Student: The target is a Pel9A-like right handed beta-helix region domain-containing protein from Colletotrichum, possibly just one domain of it.

Target sequence: MIPSKSSPPPLALLALLLSGAYHTTARDIFVSPAGTGTGTLDAPYGSIQSAVGAAVAGDTIFLRGGTYAPTANIQIAKSGTRTQPITARAYPGEKVIVDGENMPGLTNGPYGIYARDASHNTYANISTHDNYETGFQLEGASSNNTVANLDSYRNRDPRKNGESADGFACKSGSGEGNVLRNARLWDNVDDGLDLFMFGSAVVLEEVYAWGNG

Starting minibinder: MSEEERKPRLKEVFLKGLTLVIVIENVKDIEELMRFVEENKEEIKEIKKKYEGQAKNVVRLGERPEE

Tutor: All structures and changes in binding here are predicted, not measured.

Student: The first round mutates V to L at position 37, in the binder's first helix, where valine rests against target Y208. What happens?

Tutor: That is expected to hurt. Leucine still reaches Y208, but binder I30 and L33 lose it. The longer side chain probably shifts how the helix sits.

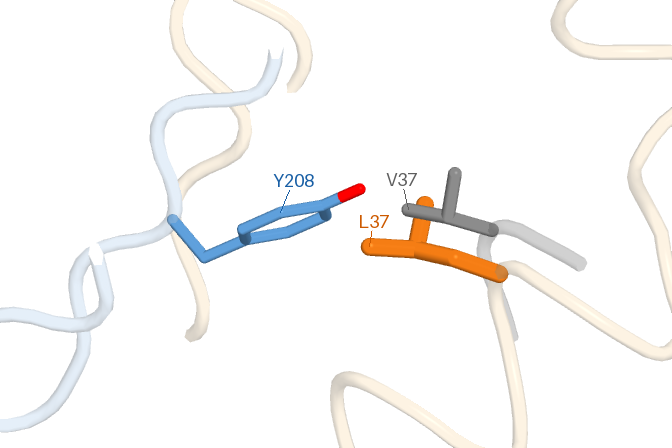
V to L at position 37 beside target Y208, with the old side chain gray, the new one orange and target residues blue. In every panel, a dashed line is a polar contact in that particular model; some don't hold up in repeat predictions, and the text doesn't count them.

Student: What about R to K at position 60, in the binder's third strand? Arginine lies against target E206 and Y208, forms a salt bridge with E206, and makes backbone hydrogen bonds with V207 and A209.

Tutor: By the model, this design is more likely to bind, and it becomes the parent sequence. Lysine keeps the bridge, the backbone bonds and the Y208 contact, with less packing on E206. The contacts don't explain the gain.

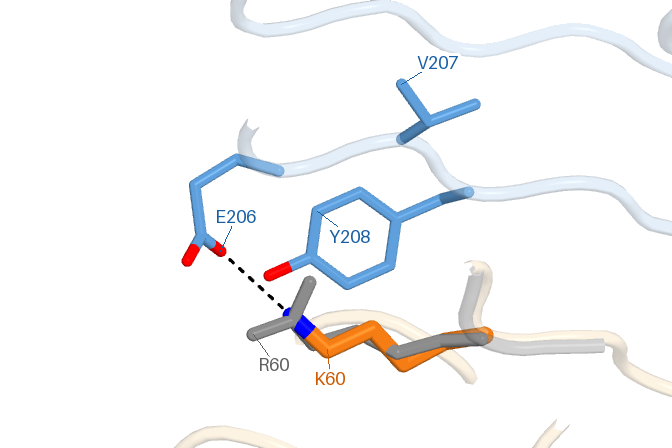
R to K at position 60, with target E206, V207 and Y208.

Student: And G to R at position 62? This strand glycine bonds through its backbone to target A209 and G211.

Tutor: It is expected to hurt badly. The model cannot place the binder with confidence, so there are no new contacts to read. Arginine may be too large for where the backbones meet.

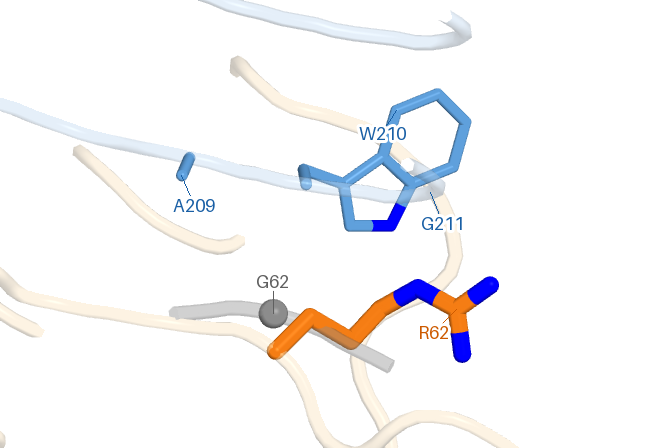
G to R at position 62, with target A209, W210 and G211.

Student: Take K to M at position 60, where lysine pairs with target E206, touches Y208 and bonds to the V207 and A209 backbone.

Tutor: Predicted binding hardly changes, so lysine stays. Methionine loses the salt bridge but retains the rest, suggesting that charge is dispensable here.

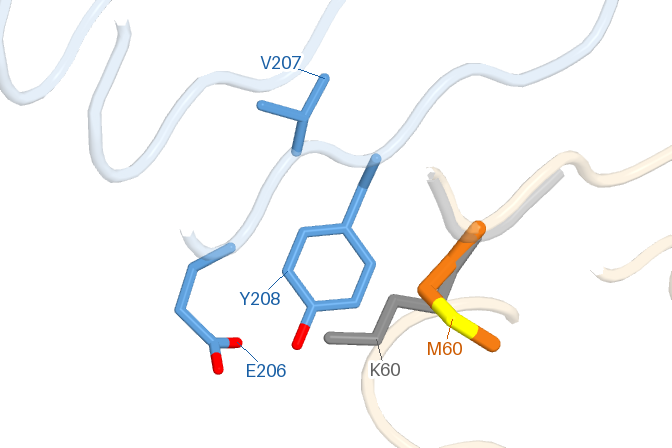
K to M at position 60, with target E206, V207 and Y208.

Student: This round combines N to S at position 57 and L to I at position 61, both in the strand. Asparagine hydrogen-bonds to the backbone of target V202 and L204 and touches V203 and L204, while leucine contacts A209.

Tutor: Together they are expected to help, and both enter the parent sequence. Serine keeps the hydrogen bonds and the L204 contact, while isoleucine only grazes A209. Serine's small size or isoleucine's preference for strands might matter, but neither mutation can be credited alone.

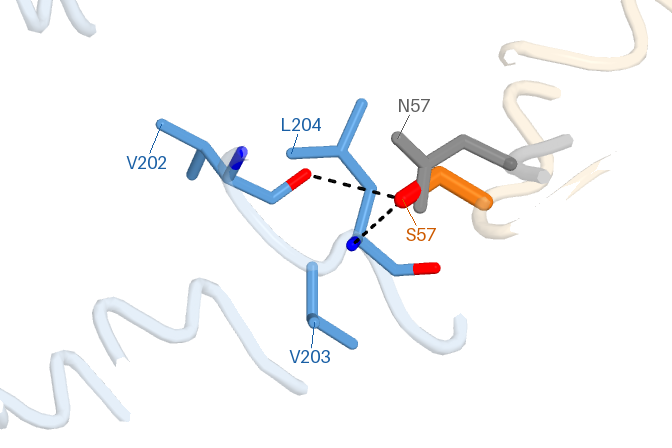
N to S at position 57, with target V202, V203 and L204.

Student: How does K to I at position 60 fare? Lysine still has its bridge to target E206, its Y208 contact and its backbone bonds.

Tutor: The binder is more likely to bind, by the model, and isoleucine is carried forward. It keeps the backbone bonds and Y208, while binder K48 takes over the bridge to E206. Binder I30 and L33 ease off Y208, and I30 off W210. Since methionine brought no predicted gain, greasiness alone seems insufficient; branching near the backbone may steady the strand.

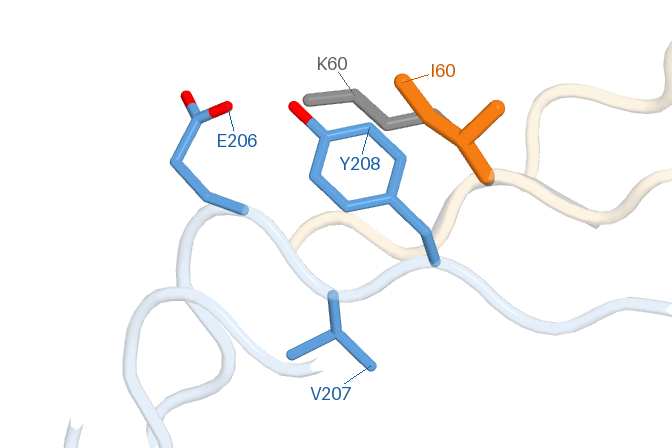
K to I at position 60, with target E206, V207 and Y208.

Student: What of K to A at position 28, a binder loop residue that just brushes target W210?

Tutor: The model sees about the same chance of binding, and the parent sequence stands. Alanine also skims W210, so the lysine side chain probably contributes little.

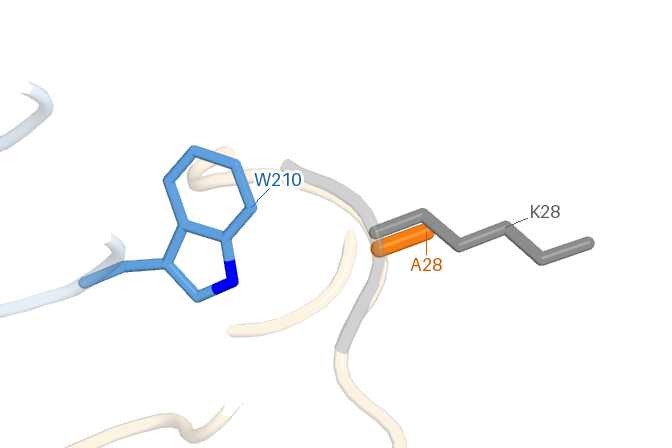
K to A at position 28, with target W210.

Student: Consider I to F at position 30, in the helix, where isoleucine sits against target R184 and W186.

Tutor: The model makes this one less likely to bind. Phenylalanine adds contacts with Y208 and W210, but binder M34 loses R184. The ring may crowd its neighbor, and touching more of the target need not mean fitting better.

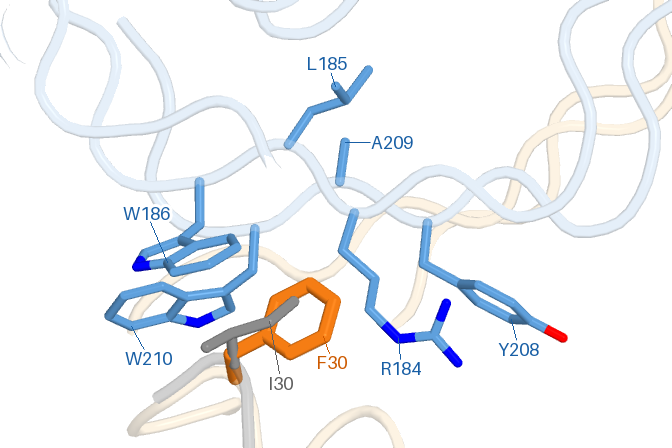
I to F at position 30, with target R184, L185, W186, Y208, A209 and W210.

Student: And K to E at position 28, reversing the charge of the lysine at the fringe of target W210?

Tutor: It is expected neither to help nor to hurt, so it is not kept. Glutamate makes the same glancing contact. As with alanine, charge appears to matter little here.

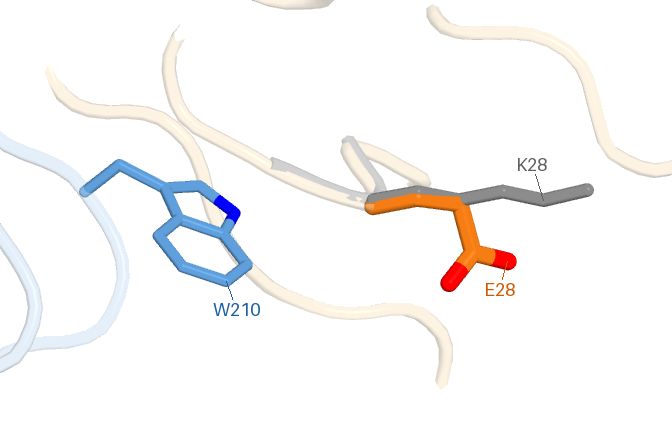
K to E at position 28, with target W210.

Student: Now come K to N at position 48 and S to I at position 57. The helix lysine bridges to target E206, and the serine bonds to the V202 and L204 backbone and touches L204.

Tutor: This pair is far less likely to bind, by the model. Asparagine finds no stable partner, and isoleucine, lacking a hydroxyl, loses the hydrogen bonds and scarcely reaches L204. Either loss, or both, could be responsible.

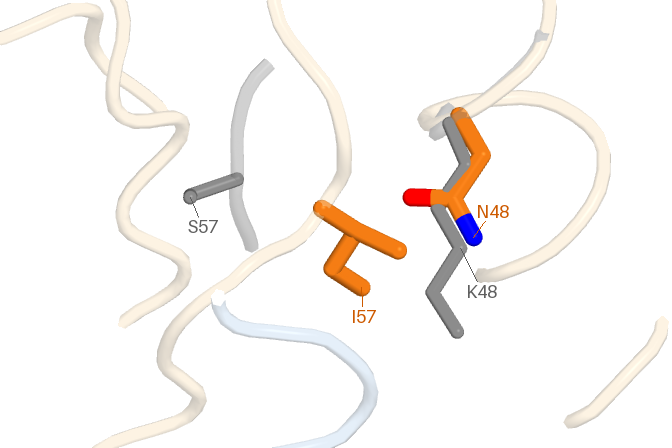
S to I at position 57 and K to N at position 48, with the old binder overlaid on the new pose and no target residue near enough to draw.

Student: What about L to I at position 33? This helix leucine lightly touches target Y208, A209 and W210.

Tutor: Expect it to hurt. Isoleucine presses on Y208 and W210, and binder I30 gains Y208 and A209, but binder V37 loses Y208. Isoleucine suits helices less well than leucine and may shift this one.

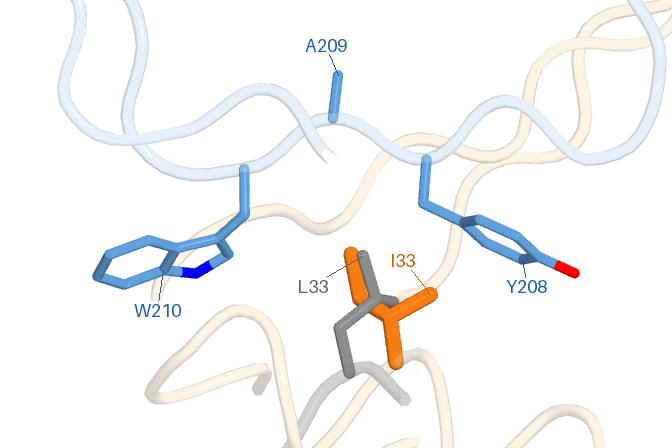
L to I at position 33, with target Y208, A209 and W210.

Student: Suppose we mutate G to S at position 62, whose backbone now bonds to target A209.

Tutor: The predicted effect is about neutral, and glycine remains. Serine keeps that bond and adds a backbone bond to G211, while binder I30 regains W210. Given arginine's result, there seems to be room for a small side chain but not a long, charged one.

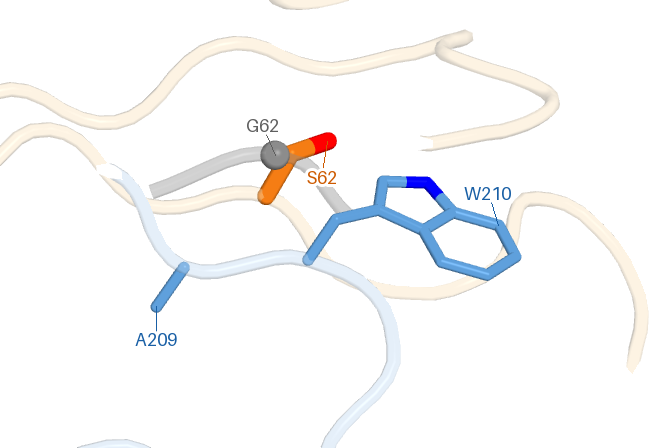
G to S at position 62, with target A209 and W210.

Student: This round pairs M to R at position 34 with E to A at position 63. The helix methionine lies against target R184 and Y208, and the strand glutamate grazes W210.

Tutor: By the model, the result is less likely to bind. Arginine keeps Y208 and hydrogen-bonds to target N182, but brings positive charge close to R184. Alanine still grazes W210, and binder I30 gains Y208, A209 and W210. Repulsion is a plausible cause, though the mutations are not separated.

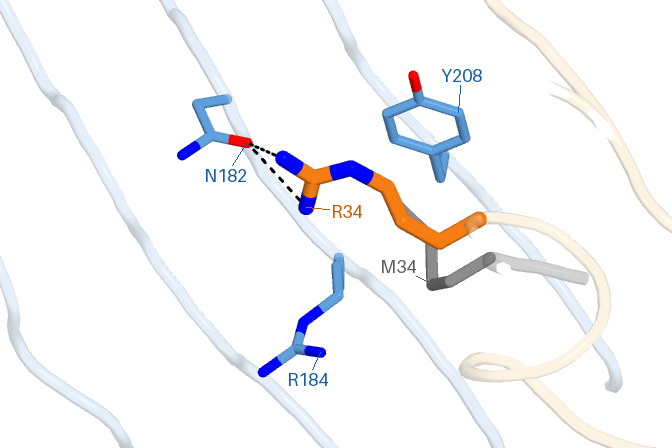
M to R at position 34, with target N182, R184 and Y208.

Student: How about S to V at position 57 with I to Y at position 60? Serine bonds to the backbone of target V202 and L204; isoleucine bonds to V207 and A209 and touches Y208.

Tutor: They are expected to hurt a great deal. Valine touches V203 and L204 without serine's hydrogen bonds, while tyrosine keeps isoleucine's contacts. Binder I30 and L33 gain Y208, but binder K48 loses its bridge to E206 and binder V58 its backbone bond to L204. That end of the strand may loosen, though either mutation could be the cause.

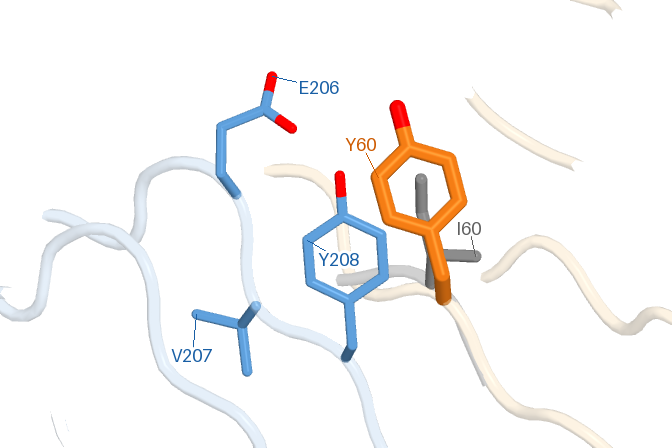
I to Y at position 60, with target E206, V207 and Y208.

Student: And R to P at position 64? This loop arginine forms a salt bridge with target D187, touches W210 and G211, and bonds to the G211 backbone.

Tutor: The likelihood of binding is essentially unchanged, by the model, so arginine stays. Proline retains only W210. The lost polar contacts may be worth little because they are exposed to water.

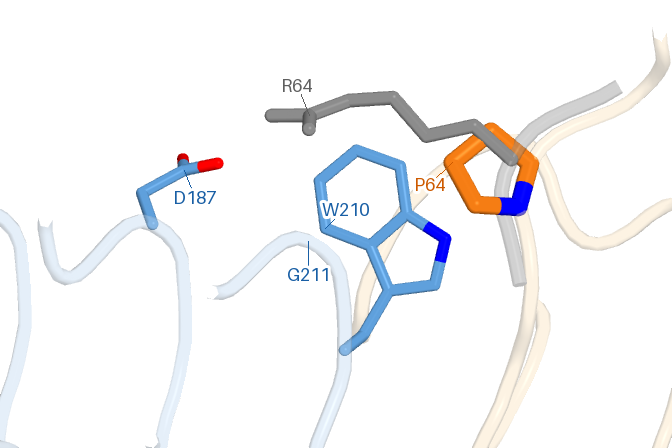
R to P at position 64, with target D187, W210 and G211.

Student: Which design is best overall?

Tutor: The parent sequence carrying S57, I60 and I61. By the model, it is far more likely to bind than the starting design, and its interface is confidently predicted.

Final sequence: MSEEERKPRLKEVFLKGLTLVIVIENVKDIEELMRFVEENKEEIKEIKKKYEGQAKSVVIIGERPEE

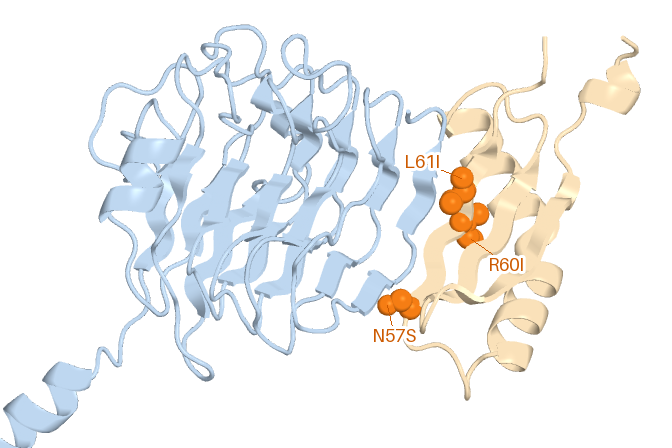
The final complex, with the target pale blue, the binder pale orange and side chains that differ from the start as orange spheres.

Student: So what does this target want from a binder?

Tutor: The predictions favor a strand that pairs, through binder positions 58, 60 and 62, with the backbone of target L204, V207 and A209. They favor isoleucine at 60 beside target Y208, glycine or serine at 62, and apparently a small hydrogen-bonding residue at 57.

Alongside, they favor a helix with moderately sized hydrophobic side chains, binder I30, L33, M34 and V37, facing target R184, W186 and Y208. Binder V27 meets target W210, while binder E31 and K48 complement target R184 and E206. Positions 28 and 64 look tolerant.

They disfavor arginine at 62, extra bulk at 30 or 37, and isoleucine at 33. Less certainly, because the evidence comes from paired mutations, they disfavor hydrophobic residues at 57, tyrosine at 60, losing the lysine at 48, and positive charge beside target R184.